Nanobody variants against a bacterial DNA alkylation repair protein

The site on this DNA alkylation repair protein from Pseudomonadota posed a problem of mixed chemistry. Its largely helical surface carried aromatic and aliphatic side chains among lysines, an arginine and several carboxylates, so a binder had to cover nonpolar groups while accommodating charges of both signs. All structures and effects on binding described here were computed rather than measured.

Target sequence: MKEANILTRKLINLFPEVEVRNTAKSILDSYGVESYEQEPVRVRLAIIKLSGSDIEELRKTTKAAKKDFRDILSWAEYPRQSIKWSFTNGLKNKKLAKKDRAEYKKWLNTY

Starting nanobody (VHH) sequence: QVQLQESGGGLVQPGGSLRLSCAASGFTFTNHVVSWVRQAPGEGREWVSAIMWSGGDTYYADSVKGRFTIARDNVKNTLYLLMDSLKSDDTAVYYCARYRGFQVREESVDIWGQGTQVTVSS

In silico complex, binder last:
């Protein structure tokens, strides 16, 4: 439930107007309706991190998450590792992963 | 509408320098990887350099490392490629590309520019 509270706070901050926020929430809630769509709160947080306050980016990112949510999590939580993986045939880098994780944790806690 | 527009290409002698620009309109780069990709005549597309817009981390192909510098300007919403020590095999059309997400793969490109020609010839 802690992540659900963070999601609510992020939506209010990103979309201060009620009608726009209701639209954003409707788009996000379309992820998690299928039984195979896992970790909906975590994925919805990742979606809004990647899309920010841009409704059209939110639509595109939600659609991508419904196609493969693991990409969305990787990009939002480990952006540097995801980029580096493109150039090193998937080799992990613990230092980049630690930096990515610290920045994601900071983003979760930013009001 | 959303567009990427490259400029700054041209004809230059070996050893010369050019600065390419890629201006974004109708969107921002903030949560994206953006890159330069080139295509020489009769060849496939070759990735050149990328920048993670937020945070500014940069990446280079081995063929250009030490000679090219990727840079960004958040205020102008513009990507740059500073090319030094140009060689004839740098001759290509240079494209900028915005990626969906943070994997630098052609199928992940969601916006392509129109390209700018760079010709290195004596």

Residues were numbered sequentially along each chain, not by an antibody scheme. In the starting model, the nanobody's CDR3 lay across target Trp75, Ile83 and Phe87, CDR2 met target Arg80, and CDR1 reached target Leu50. Each variant was compared with its parent, the best design up to that point.

The CDR3 pair R100M and V104S was computed to be unfavorable. In the parent, Arg100 rested against target Trp75, while Val104 touched target Phe87 and hydrogen-bonded through its backbone to target Ser86. The variant could not be placed reliably, and neither mutation could be singled out.

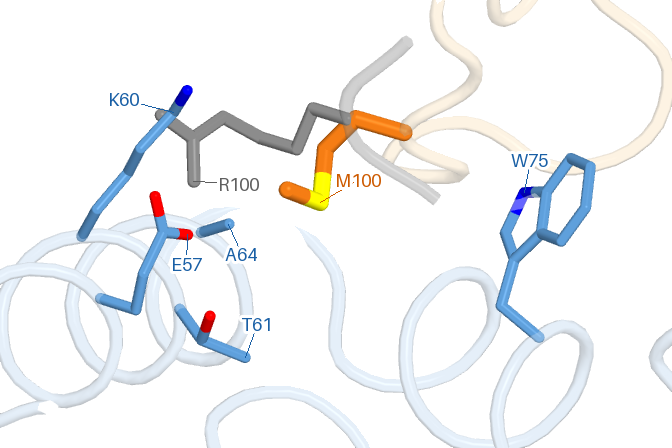
R100M near target Lys60 and Trp75, with the old side chain in gray, the new one in orange and target residues in blue. Here and below, any dashes link polar atoms that lie close in one sampled model; the text goes by what most predictions agree on, which may be fewer bonds.

With N31Y and V33W in CDR1, predicted binding was greatly reduced. Asn31 had lain against target Leu50, and Val33 against target Ile83. Two large rings may have crowded these spots, although there was no dependable bound model to confirm it.

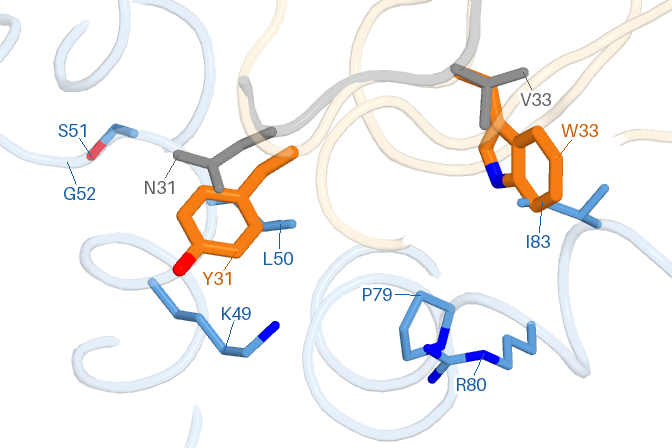
N31Y and V33W laid onto the parent's pose, near target Leu50 and Ile83.

G101W in CDR3 gave a large predicted loss. Gly101 had only grazed target Trp75, and the variant's position on the target was uncertain. Glycine needs little room and permits unusual backbone angles, and the loop may have relied on either property.

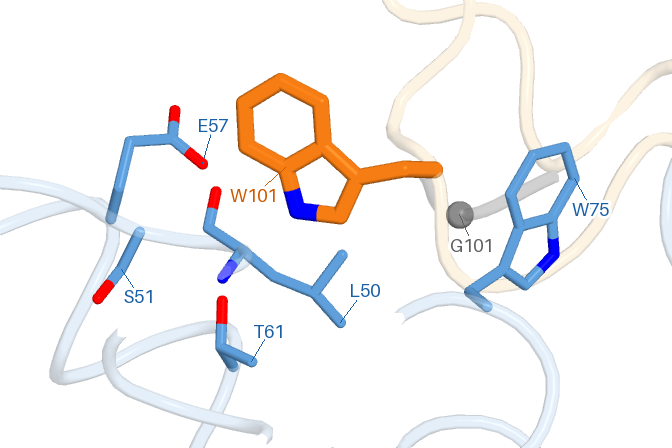
G101W with target Leu50, Thr61 and Trp75.

The calculation strongly disfavored R100W combined with F102T. The parent's Phe102 sat among target Leu50, Trp75, Pro79 and Ile83 and shared a backbone hydrogen bond with the last of these. Threonine probably could not cover that nonpolar patch, but the variant had no well-defined binding mode, and Trp100 might also have contributed.

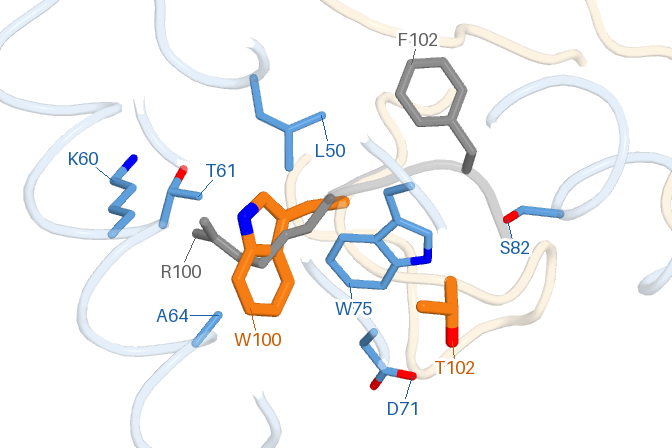
R100W and F102T laid onto the parent's pose, near target Leu50, Lys60 and Trp75.

The variant carrying Y59V and F102E was predicted to bind more weakly. Tyr59 in CDR2 had covered target Ile83 and Phe87, so both mutations removed rings from nonpolar surface. Burying a carboxylate at position 102 would plausibly be costly, though no reliable placement emerged to separate the two effects.

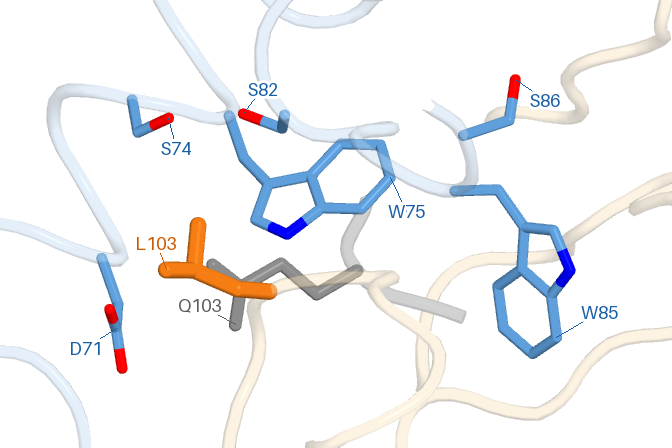
Q103L with target Asp71, Trp75 and Trp85.

Correction of order: the variant Q103L was tried just before the Y59V and F102E pair, also on the starting design, and its predicted binding was sharply reduced. Gln103 in CDR3 had leaned on target Trp85, while the leucine variant could not be positioned with confidence. That contact did not explain so large an effect, although the site may have preferred a polar group.

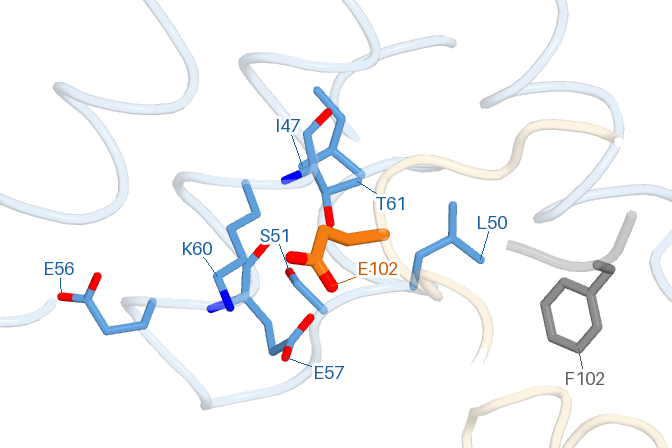
F102E laid onto the parent's pose, near target Leu50, Glu57 and Lys60.

R100E left predicted binding essentially unchanged, and the starting design remained the parent. Glu100 lay against target Trp75 as arginine had. Elsewhere, binder Asp110 gained a salt bridge to target Lys60, and binder Met52 lost touch with target Pro79. Tolerance of a charge reversal suggested that the positive charge at position 100 was dispensable.

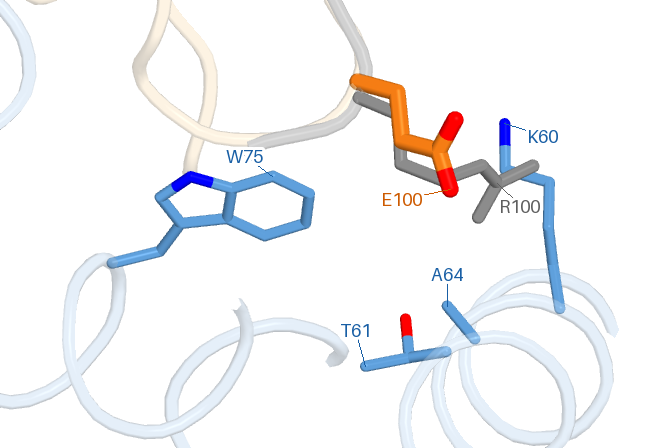
R100E with target Lys60, Thr61, Ala64 and Trp75.

Together, F102Y and Q103Y produced a predicted gain, and this variant became the parent. Tyr102 kept the nonpolar contacts and backbone hydrogen bond of phenylalanine. Tyr103 still met target Trp85, but also reached target Trp75 and Ser82 and hydrogen-bonded to target Asp71, while binder Val104 picked up target Ile83. The new contacts pointed to position 103, where tyrosine offered both a packing surface and a hydroxyl, but neither mutation was tested alone.

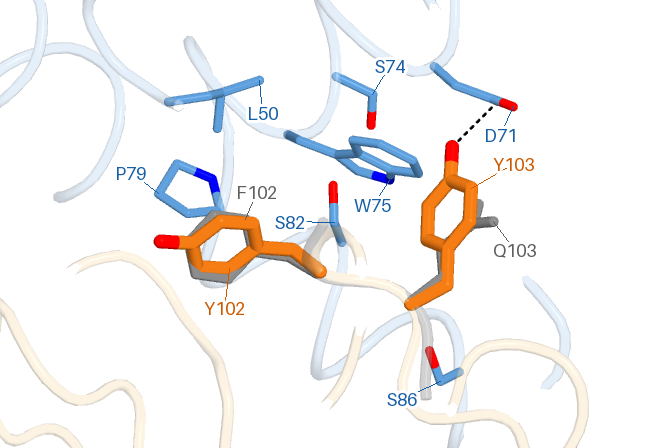
F102Y and Q103Y with target Leu50, Asp71, Trp75 and Ser82.

H32Y in CDR1 was computed to be highly unfavorable. His32 had only brushed target Glu57, and the variant had no trustworthy bound arrangement. So slight a contact did not account for the loss; the larger ring may have disturbed the binder's own loops.

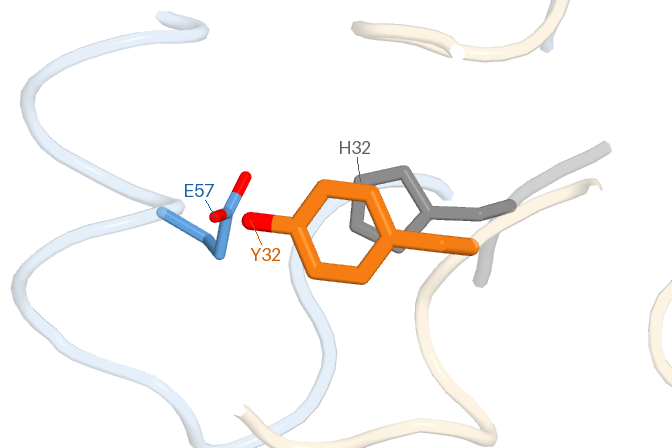
H32Y laid onto the parent's pose, near target Glu57.

Predicted binding was reduced by R98Y at the base of CDR3. Arg98, salt-bridged to target Glu57 in the starting model, made only marginal contact with it in this parent. Tyr98 found no lasting partner, the nanobody shifted, and binder Asn31 left target Leu50. Arginine may therefore have helped to set the binder's orientation.

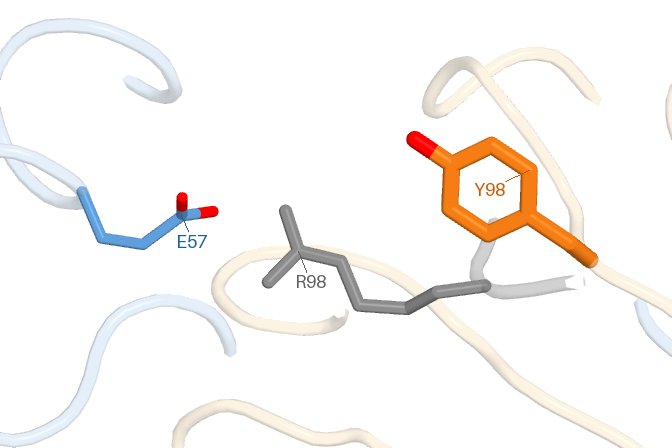
R98Y with target Glu57.

G55T in CDR2 was favored by the calculation and was carried forward. Gly55 had made no persistent contact, and Thr55 merely skimmed target Arg80 and Glu103, while a salt bridge between binder Asp57 and target Lys99 disappeared. These contacts did not explain the gain, though replacing glycine might have steadied the loop.

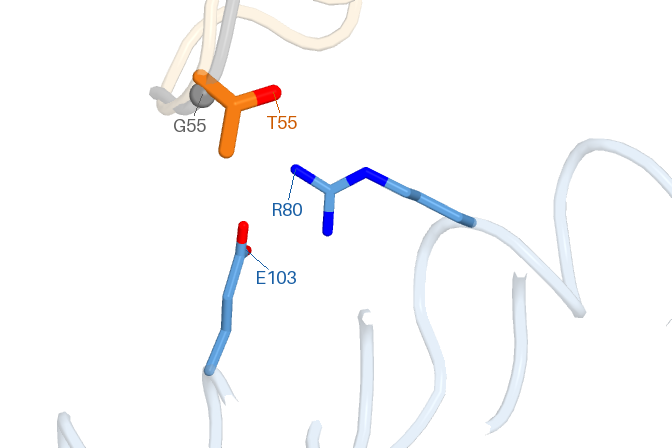
G55T with target Arg80 and Glu103.

The R100F variant was predicted to bind far more tightly and took over as parent. Arg100 had by this stage no consistent contact with the target, whereas Phe100 settled against target Lys60, Thr61, Ala64 and Trp75. Binder Asp110 also gained a salt bridge to target Lys60. Because that bridge had appeared with R100E without benefit, the fit of a rigid nonpolar ring against the helical surface was the likelier cause. Methionine and tryptophan had been tried here only alongside other mutations, so those variants said little about this position.

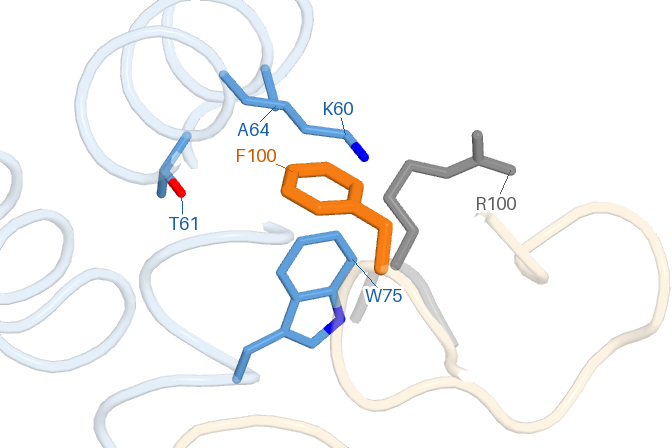
R100F with target Lys60, Thr61, Ala64 and Trp75.

Combining R105Y and D110E in CDR3 brought a large predicted loss. Tyr105 reached target Lys84, Trp85 and Ser86, where arginine had held no stable contact, and Glu110 preserved the salt bridge to target Lys60. However, binder Phe100 lost target Thr61. The added contacts may have come at the expense of the loop's fit, but the size of the loss remained unexplained.

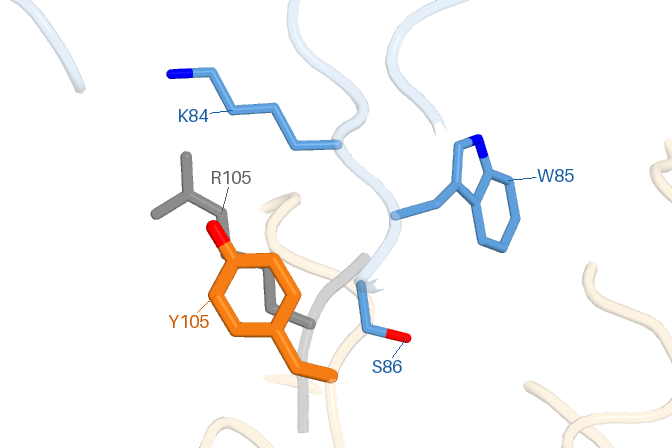
R105Y with target Lys84, Trp85 and Ser86.

D57Q with Y103K was disfavored by the calculation. Gln57 gave up the packing and salt bridge that aspartate had made with target Arg80. Lys103 kept target Trp75 but lost target Ser82 and the hydrogen bond to target Asp71, forming no salt bridge in exchange, and binder Val104 slipped off target Ile83. Either mutation could have been responsible.

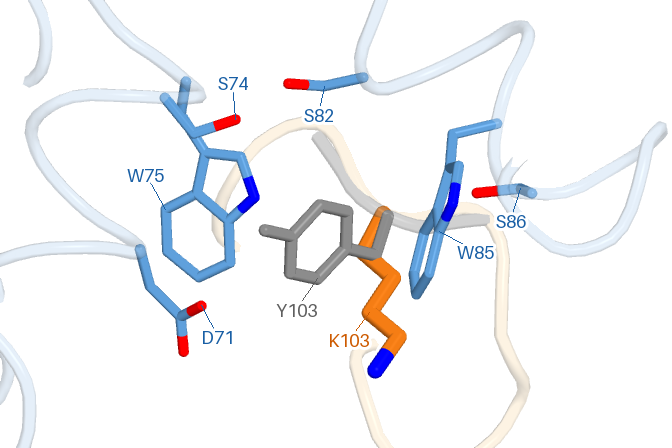
Y103K with target Asp71, Trp75 and Ser82.

For Y102G, predicted binding was greatly reduced. The ring's packing against target Leu50, Trp75, Pro79 and Ile83 gave way to glancing contacts, and the backbone hydrogen bond to Ile83 vanished. Binder Met52 and Tyr103 also lost packing against target Arg80 and Asp71 respectively, although binder Thr55 moved onto Arg80. This single mutation supported the view that a ring at position 102 anchored CDR3, consistent with the threonine and glutamate variants.

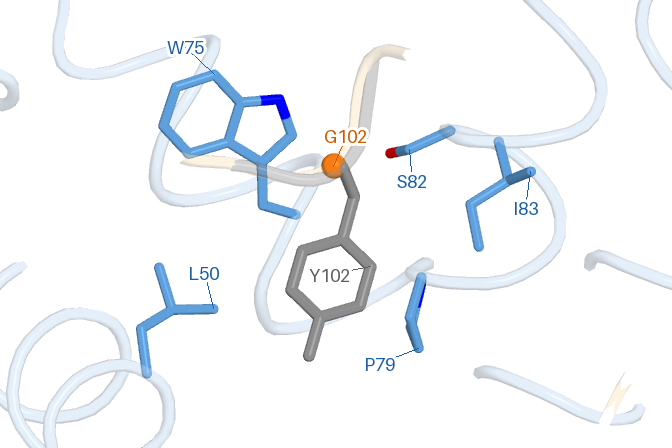
Y102G with target Leu50, Trp75, Pro79 and Ile83.

M52F in CDR2 was computed to be unfavorable. Methionine had spanned target Pro79, Arg80 and Ile83, whereas phenylalanine kept only Ile83. Binder Tyr102 lost its backbone hydrogen bond, binder Val104 traded target Ile83 for Ser86, and binder Asn31 left target Leu50. A flexible chain apparently followed this surface better than a rigid ring.

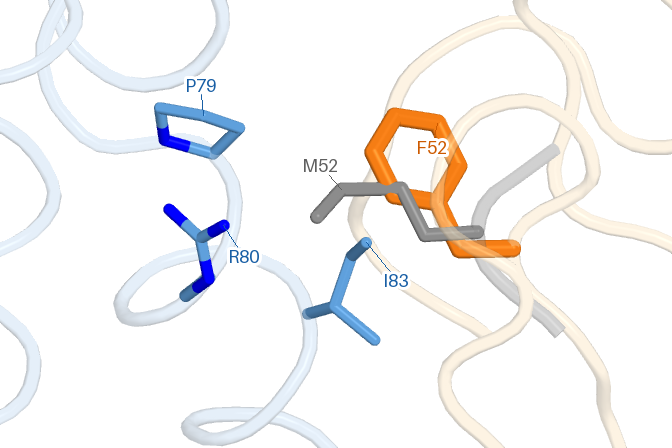
M52F with target Pro79, Arg80 and Ile83.

The H32T and D57F variant was predicted to bind more weakly. Thr32 lost histidine's faint contact with target Glu57, and Phe57 lay against target Arg80 and Leu96 without the salt bridge. The nanobody shifted, drawing its Asn31 off target Leu50 and its Met52 off target Arg80. Loss of the charge pair was a plausible cause, though position 57 was never mutated alone.

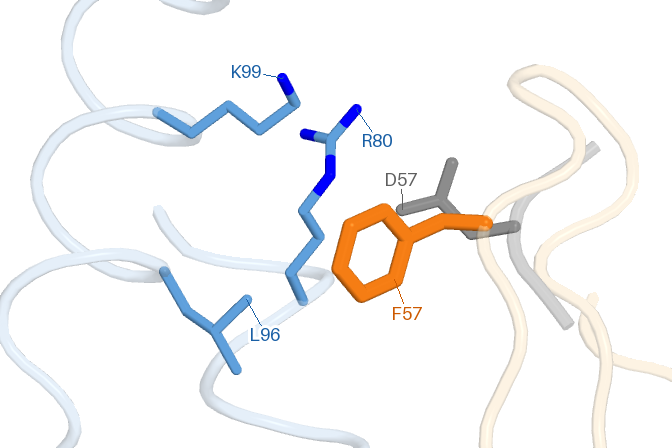
D57F with target Arg80, Leu96 and Lys99.

With Y103T, predicted binding was about the same, and the parent was retained. Threonine gave up tyrosine's packing and its hydrogen bond to target Asp71, but hydrogen-bonded to target Trp75 instead. Alongside the leucine and lysine variants, this suggested that an uncharged polar group mattered more here than a ring.

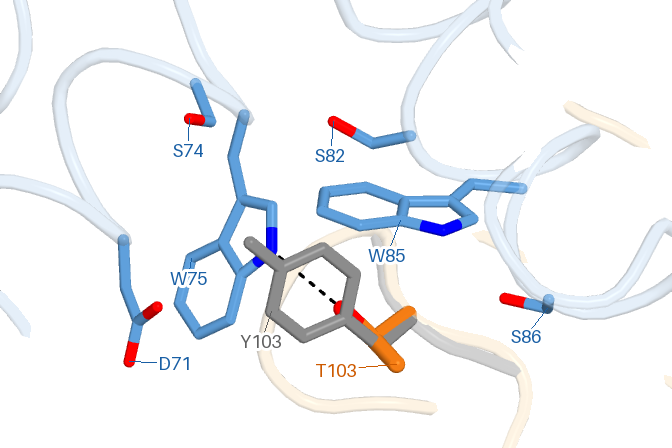
Y103T with target Asp71, Trp75 and Ser82.

The best design overall carried G55T, R100F, F102Y and Q103Y. It was predicted to bind far more tightly than the starting nanobody, and its interface was modelled with confidence.

Final sequence: QVQLQESGGGLVQPGGSLRLSCAASGFTFTNHVVSWVRQAPGEGREWVSAIMWSTGDTYYADSVKGRFTIARDNVKNTLYLLMDSLKSDDTAVYYCARYFGYYVREESVDIWGQGTQVTVSS

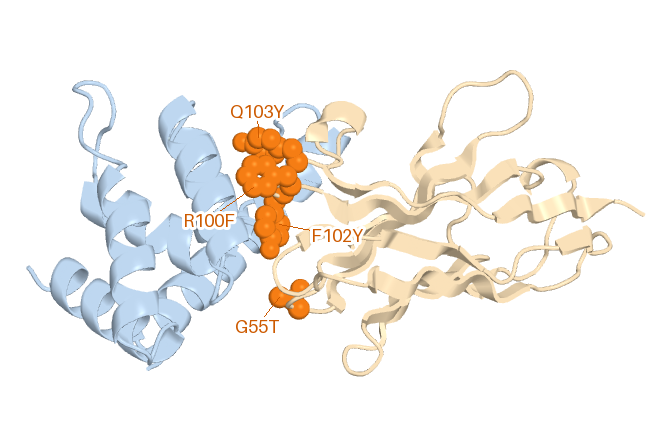
The whole final complex, with the target in pale blue, the binder in pale orange and the side chains that differ from the start as orange spheres.

The predictions favored a binder whose CDR3 gathered around target Trp75: phenylalanine at position 100, an aromatic ring at 102 reaching target Leu50, Pro79 and Ile83, and a neutral hydrogen-bonding residue such as tyrosine or threonine at 103. In CDR2 they favored flexible Met52, Thr55 and, less certainly, Asp57 opposite target Arg80. Binder Val33, Trp47, Tyr59 and Val104 covered the patch formed by target Ile83 and Phe87, while binder Arg98 and Asp110 paired with target Glu57 and Lys60. The calculation disfavored removing the ring at binder position 102, placing leucine at 103, and introducing bulky aromatics at 32, 52, 98 or 101. Added rings appeared useful only where they found target surface without displacing existing contacts.